Student: How does a small helical binder grip a surface that mixes greasy side chains with charged groups and exposed backbone?

Tutor: It has to cover the nonpolar parts without stranding polar groups away from water. Our target is a WYL domain-containing protein from Planctomycetota. Every structure here is a prediction, and every verdict on binding is computed from it, with nothing measured.

Student: The target sequence is: MSQATTHKRQAPSKSKRHQTPRQKLSLAMHDPDRWVCHITYQDRTGKRTTRLISPIRWAAKQRNLLALCISRGGPRQFTITGIESVELVKASDVLMGDSSVEEMGVTRHA

The starting binder is: EEVLNYDLSGASPKKIRKMRRLTRIYRKLMKSGKKTLKEYAKTTSPSEKEYLMRLFNVPMAIINAVHEAADKIMAAEDDQ

Predicted complex (target, then binder):
Amino acid sequence: MSQATTHKRQAPSKSKRHQTPRQKLSLAMHDPDRWVCHITYQDRTGKRTTRLISPIRWAAKQRNLLALCISRGGPRQFTITGIESVELVKASDVLMGDSSVEEMGVTRHA
Amino acid sequence: EEVLNYDLSGASPKKIRKMRRLTRIYRKLMKSGKKTLKEYAKTTSPSEKEYLMRLFNVPMAIINAVHEAADKIMAAEDDQ
């Protein structure tokens, strides 16, 4: 009995608590029609940027990610250690400029 | 493709801006796909062919989302 609310373990809002960045990237990789990823990325110079990407494949024994950078229209490799956050976003919503992106920007956690 | 040649007669400025942005994205994805297909045809390495096929399939999948977004933008009611 590690925890008090054993009967209500299936709280509706917990569906995303166990999605790691790698799991989110993998989900988008397997369903690129539906999902893309909004990431924060720190490059080798320490510069922090945000990118909208569609993952293509793992590389370098899963230390790197090859992904399409949607705003630039071309592929790029990202080091996994440089990816600081990953958020799944519906591809059609973000291409429409939908308000769902604004709601994600309000979250303070990450 | 005709989806990004929608007749924009009477469309609001906001709808036109959204469609122009989608057109730019579409053009970049098509260019990437065409370049990748040319490299695929020249490559004999099996692992490189697999890489190029994945590099081709992802922009084509995003083009599907572009078409869906364009349909939704054009179907949305303008400010009346």
């Amino acid at each position: 009995m590690s925890q008090a609310t054993t009967h209500k373990r299936q709280a509706p809002s917990k569906s995303k608590r166990h999605q790691t960045p790698r799991q989110k990237l993998s989900l988008a990789m397997h369903d690129p029609d539906r999902w893309v990823c909004h990431i924060t990325y720190q490059d080798r110079t320490g510069k922090r940027t945000t990118r909208l990407i569609s993952p293509i494949r793992w590389a370098a024994k899963q230390r790197n990610l090859l992904a399409l950078c949607i705003s630039r229209g071309g592929p790029r490799q990202f080091t996994i250690t440089g990816i600081e956050s990953v958020e799944l976003v519906k591809a059609s919503d973000v291409l429409m400029g939908d308000s769902s992106v604004e709601e994600m920007g309000v979250t303070r956690h990450a | 493709e005709e989806v990004l040649n929608y007749d924009l007669s009477g469309a609001s400025p906001k709808k036109i801006r959204k469609m122009r942005r989608l057109t730019r994205i579409y053009r970049k994805l098509m260019k990437s796909g065409k370049k990748t297909l040319k490299e695929y045809a020249k490559t004999t390495s099996p692992s490189e062919k697999e890489y190029l096929m994945r590099l081709f399939n992802v922009p084509m999948a995003i083009i599907n989302a572009v078409h869906e977004a364009a349909d939704k933008i054009m179907a949305a009611e303008d400010d009346q």

The first step makes binder mutations N64K and A69M in helix 2, where N64 grazes the target's D33 and A69 rests on its L95. What happens?

Tutor: Predicted binding is reduced, and the variant cannot be placed reliably on the target. Methionine may crowd L95, but either mutation could be responsible.

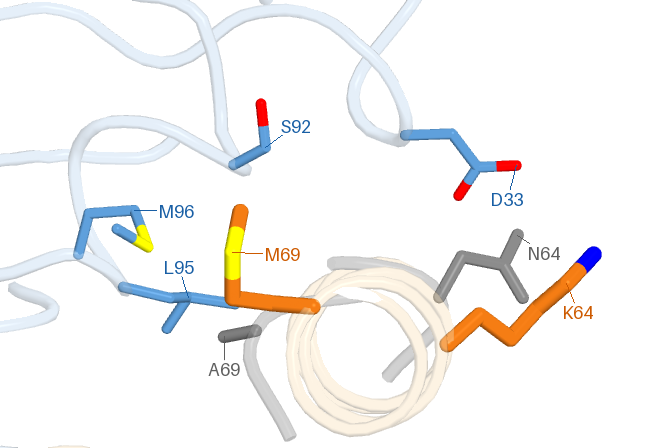
Binder mutations A69M and N64K near target D33, S92, L95 and M96, with old side chains gray, new ones orange and target residues blue. Each close-up shows one of several predicted models, with close polar atoms joined by dashes; the text counts only contacts that most of the models share.

Student: What about R21L with A69S? R21, in helix 1, hydrogen-bonds to the backbone of target L95, the residue A69 touches.

Tutor: This ranks worse, again with an uncertain binding position. Leucine cannot make that hydrogen bond, and serine puts a hydroxyl against a greasy neighbor, so both are suspects.

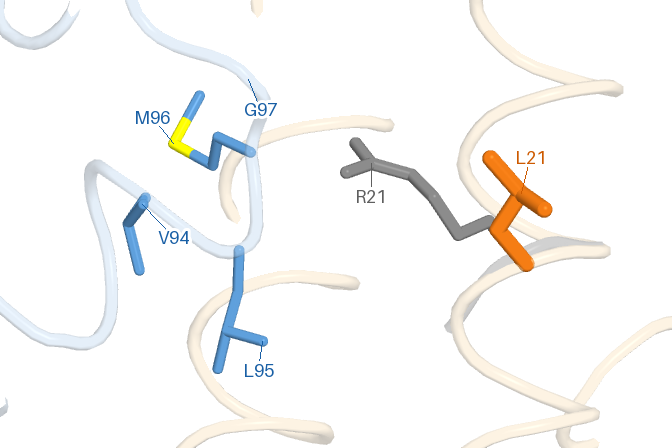
R21L, overlaid on the earlier design's pose, near target V94, L95, M96 and G97.

Student: And E68D, shortening a helix 2 glutamate that lies against target S92?

Tutor: Predicted binding is essentially unchanged. Aspartate makes no lasting contact, suggesting that touching S92 matters little. We keep the starting design.

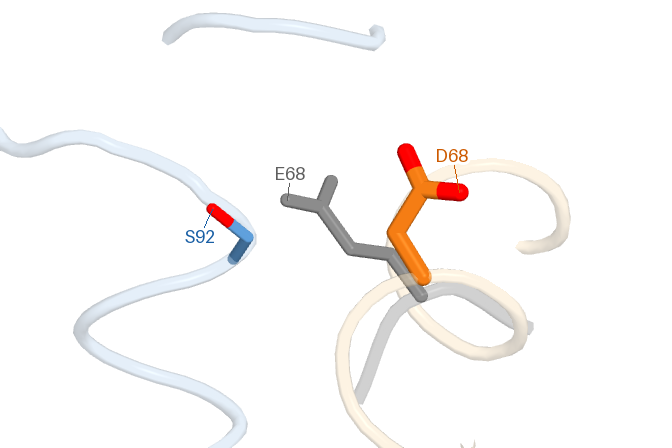
E68D beside target S92.

Student: I25 in helix 1 only brushes target L95. What does I25A do?

Tutor: It ranks lower, with no dependable placement. So light a contact hardly explains that; perhaps the larger side chain also supports the binder's own fold.

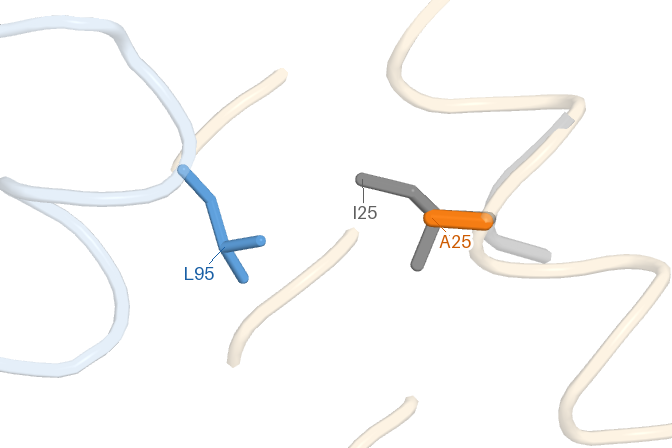
I25A, overlaid on the earlier design's pose, near target L95.

Student: Next come E50D and I62W in helix 2. E50 has no regular partner, and I62 sits against target S54.

Tutor: Predicted binding is improved, and both are carried forward. D50 forms a salt bridge with target R57. W62 hydrogen-bonds to the backbone of target P32 and nestles among V36, I70, A91 and L95. Tryptophan's broad ring and NH plausibly suit a greasy hollow with a polar rim, though the salt bridge may share the credit.

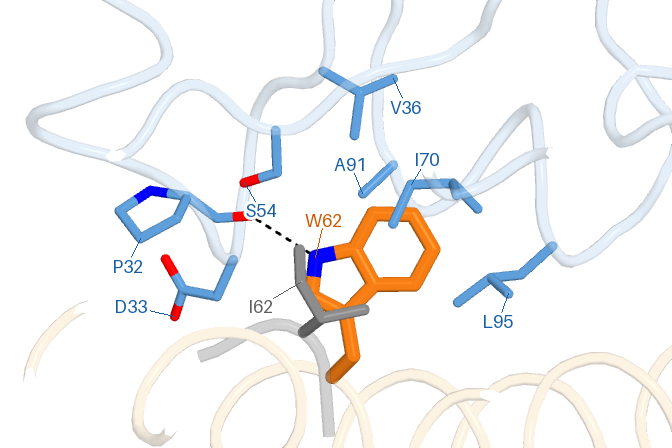
I62W among target P32, D33, V36, S54, I70, A91 and L95.

Student: In this design I25 touches target L95 and V106. How does I25L fare?

Tutor: It ranks about level with the best design so far, so isoleucine stays. Leucine skims target I70 and L95, and its similar size and greasiness probably make it a fair substitute.

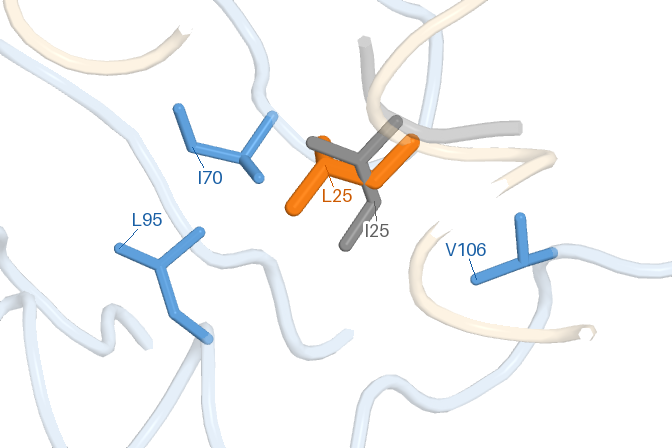
I25L near target I70, L95 and V106.

Student: What about E77P, in a binder loop with no persistent target contact?

Tutor: The variant ranks higher and becomes the best design so far. Proline finds no partner either, although binder R54 now leans on target I56. The contacts offer no clear explanation; restricting the loop's backbone is one possibility.

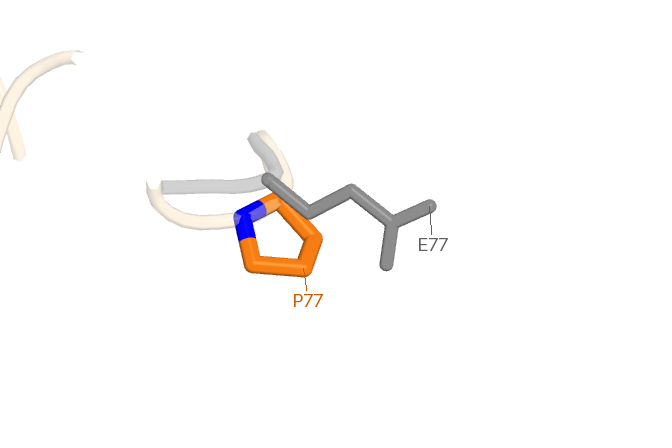
E77P, with no target residue close enough to draw.

Student: With that proline present, I25 lies against target L95. What does I25L do here?

Tutor: Predicted binding again holds steady, and the mutation is not kept. Leucine lightly touches target I70 and L95, while binder S32 gains a hydrogen bond to the backbone of target G73, with no evident net benefit.

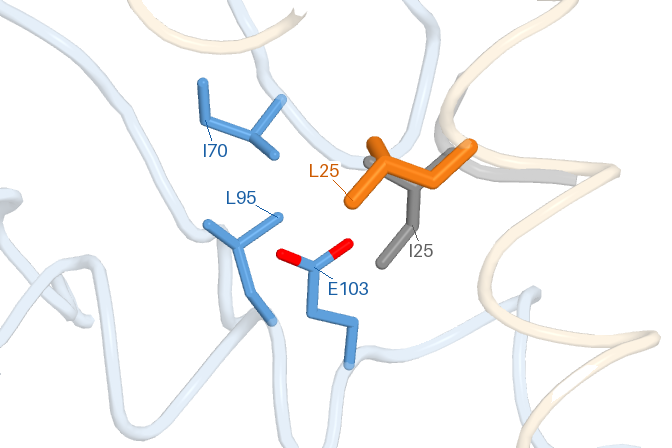
I25L near target I70, L95 and E103.

Student: A65 in helix 2 just reaches target L95. What comes of A65G?

Tutor: Predicted binding is improved, so glycine stays. It too only grazes L95, while binder A61 gains contact with target D33 and binder I25 loses L95. Glycine usually destabilizes helices, but removing the methyl may let this one settle more comfortably against the target.

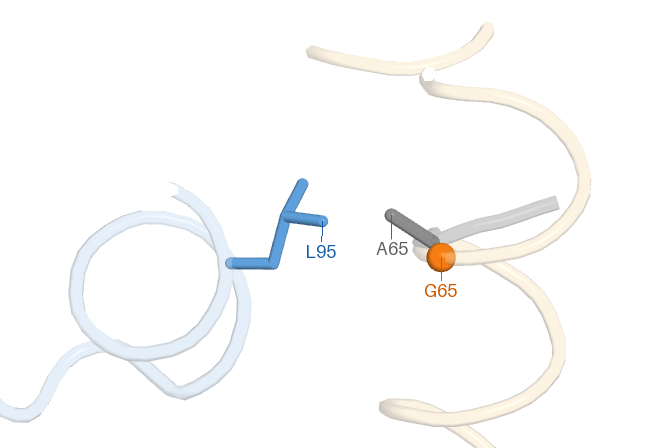
A65G beside target L95.

Student: Now Y51R with V58L, both in helix 2. Y51 covers target I56, R57 and L66, and V58 meets target S54 and L68.

Tutor: That ranks far worse. R51 holds no stable contact, whereas L58 touches target I56 and L68, and binder L55 and P59 both lose L68. Replacing an aromatic ring with a positive charge near target R57 looks costly, but the larger leucine may also displace its neighbors.

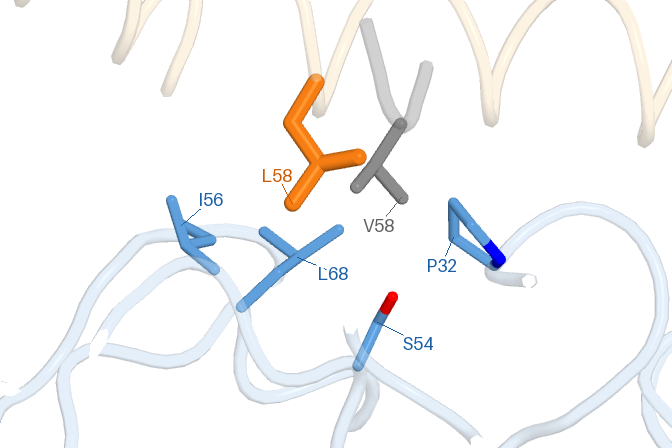
V58L among target P32, S54, I56 and L68.

Student: And A69E alone, where the alanine rests on target L95?

Tutor: Predicted binding is sharply reduced. Glutamate lies against target M96 instead, binder K72 loses M96, and binder K18 loses its salt bridge to target D98. A longer, charged side chain seems ill suited to this greasy spot. The earlier methionine and serine results also fit a preference for something small and nonpolar.

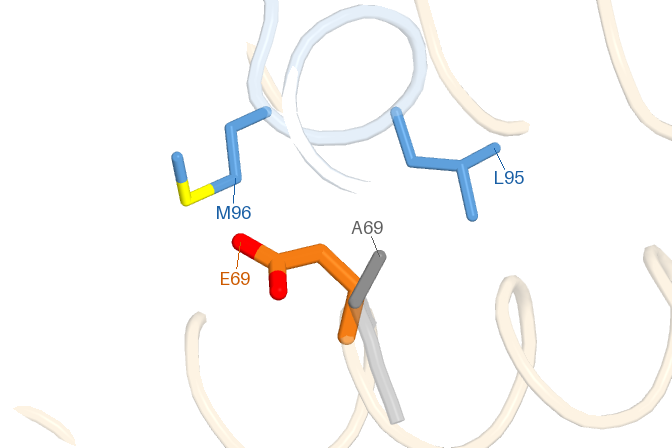
A69E beside target L95 and M96.

Student: What about K14R and P59I? K14 in helix 1 has no consistent partner, and P59 in helix 2 contacts target L68.

Tutor: Together they rank better and enter the best design so far. R14 just reaches target D98, I59 keeps the L68 contact, and binder V58 shifts to target P32 and I56. Isoleucine restores a backbone NH, which may regularize the helix, but arginine's contribution cannot be separated out.

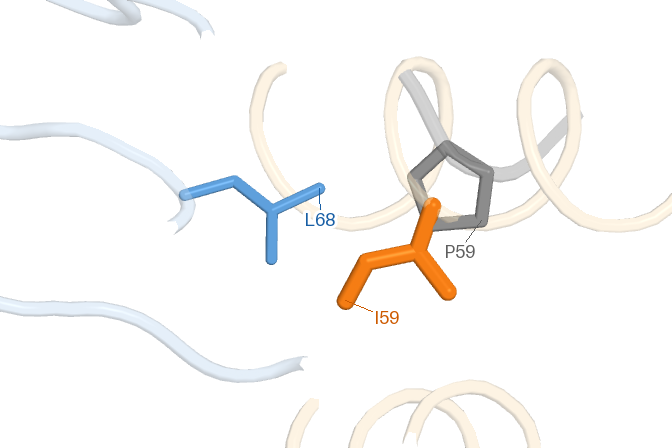
P59I beside target L68.

Student: R21 now hydrogen-bonds to the backbone of target V94. What does R21M do?

Tutor: Predicted binding is about the same, and arginine stays. Methionine has no lasting partner, so the hydrogen bond appears dispensable here. That casts some suspicion on A69S in the second step, although both the design and the replacement differ.

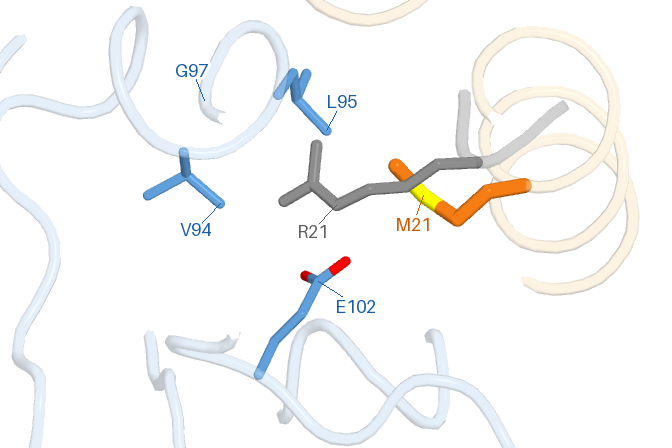
R21M near target V94, L95, G97 and E102.

Student: Then I25L with S32T, in helix 1? I25 currently makes no regular target contact, and binder S32 hydrogen-bonds to the backbone of target G73.

Tutor: The pair ranks higher, and both are kept. L25 settles against target I70, and T32 preserves the hydrogen bond while adding a methyl. I25L alone made little difference earlier, so the gain may come from threonine, the combination or the changed surroundings.

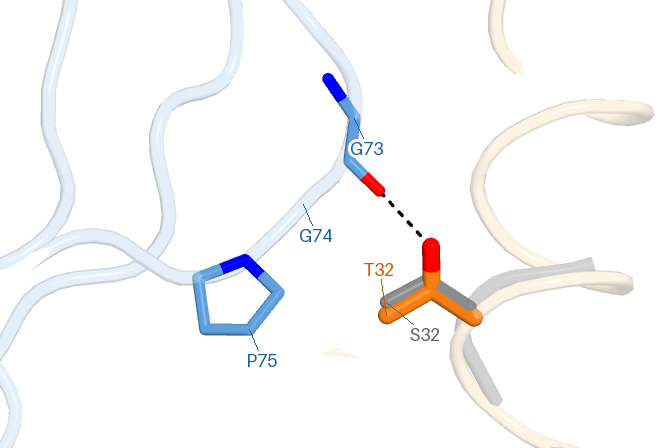
S32T beside target G73, G74 and P75.

Student: L55 in helix 2 sits among target I56, L68 and P75. How does L55D fare?

Tutor: It ranks much lower. Aspartate still touches I56 and forms a salt bridge with target R57, but gives up L68 and P75, and binder Y51 loses target I56 and L66. The charge pair apparently cannot repay the lost nonpolar cover.

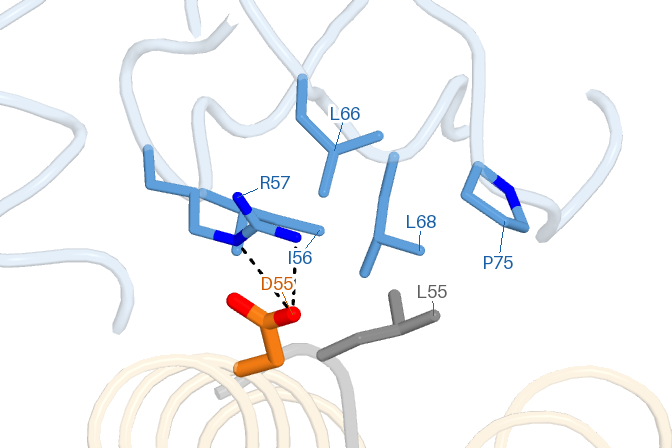
L55D among target I56, R57, L66, L68 and P75.

Student: What about R14H and K18R in helix 1? R14 brushes target D98, while K18 forms a salt bridge with it and hydrogen-bonds to the backbone of target M96.

Tutor: Predicted binding is roughly unchanged, and neither is kept. H14 has no steady partner. R18 loses the salt bridge but retains the hydrogen bond and lies against M96, which may compensate.

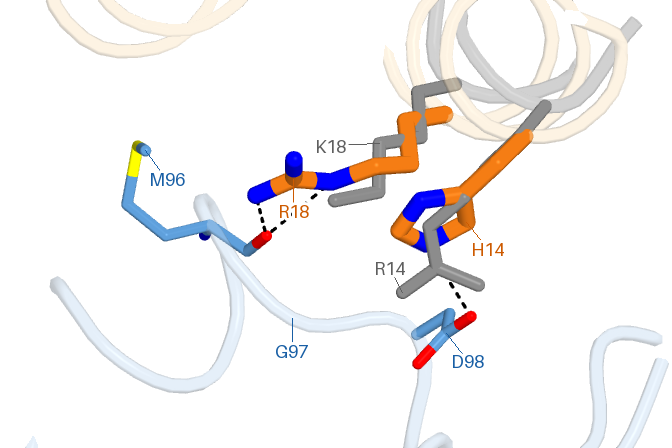
K18R and R14H near target M96, G97 and D98.

Student: Next are Y51D and G65I. Y51 spans target I56, R57 and L66, and G65 grazes target L95.

Tutor: Predicted binding is greatly reduced. D51 forms a salt bridge with R57 but abandons I56 and L66, and I65 presses against target D33 and A91. Lost aromatic cover and crowding at position 65 could both contribute.

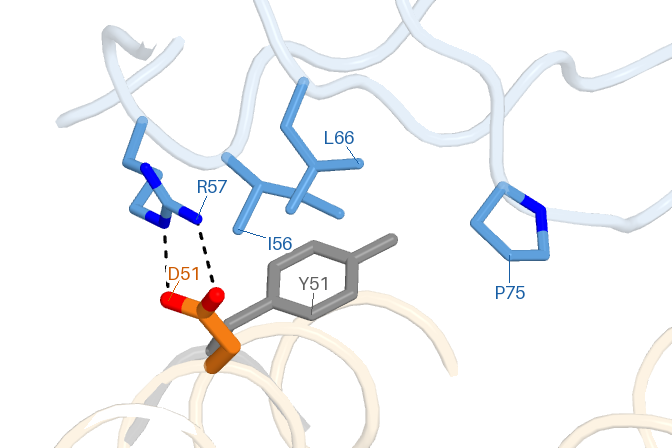
Y51D among target I56, R57, L66 and P75.

Student: And Y51D with T32H, taking that same tyrosine along with the threonine that hydrogen-bonds to target G73?

Tutor: This ranks worse than the best design so far. H32 lies along target G73, G74 and P75 without the hydrogen bond, and D51 again trades I56 and L66 for a salt bridge. Every replacement of Y51 accompanies a loss, suggesting that the ring matters, though it is never changed alone.

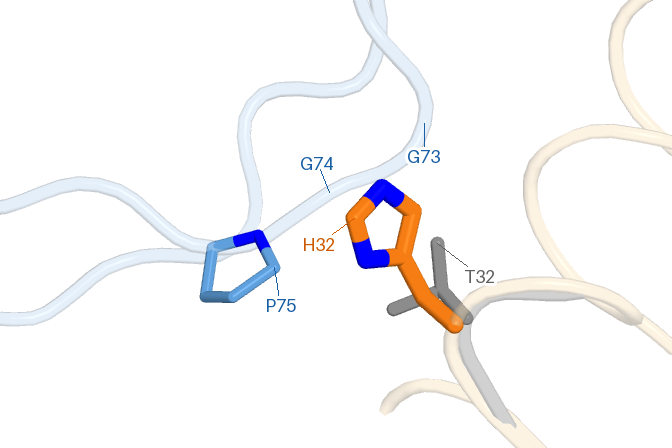
T32H beside target G73, G74 and P75.

Student: Which design comes out on top overall?

Tutor: The one carrying K14R, I25L, S32T, E50D, P59I, I62W, A65G and E77P. It ranks far better than the start, with a confidently predicted interface.

Its sequence is: EEVLNYDLSGASPRKIRKMRRLTRLYRKLMKTGKKTLKEYAKTTSPSEKDYLMRLFNVIMAWINGVHEAADKIMAAPDDQ

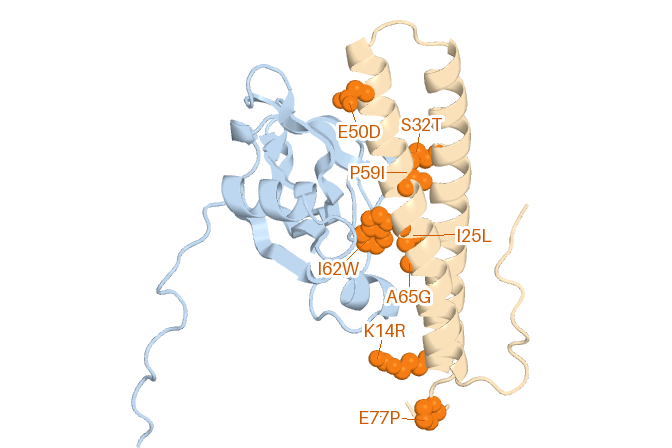
The final complex, with the target pale blue, the binder pale orange and side chains that differ from the start as orange spheres.

Student: So what does this target want from a binder?

Tutor: The predictions favor a largely nonpolar face on helix 2. Binder Y51 and L55 cover the target strands around I56, L66 and L68, supported by V58 and I59, while the large aromatic W62 sits among target V36, I70, A91, V94 and L95. Near target L95, small residues are favored: glycine at binder position 65 and alanine at 69. Position 25 suits leucine or isoleucine, and proline is favored at 77 for unclear reasons.

Around the edges, binder D50 pairs with target R57, and binder T32 and K18 hydrogen-bond to the target backbone, while R21 appears replaceable. The predictions argue against shrinking position 25 to alanine, putting an acid at 55 or 69, and probably adding bulk at 65 or replacing the ring at 51 with a charge. They favor salt bridges that add to the nonpolar contacts over those that take their place.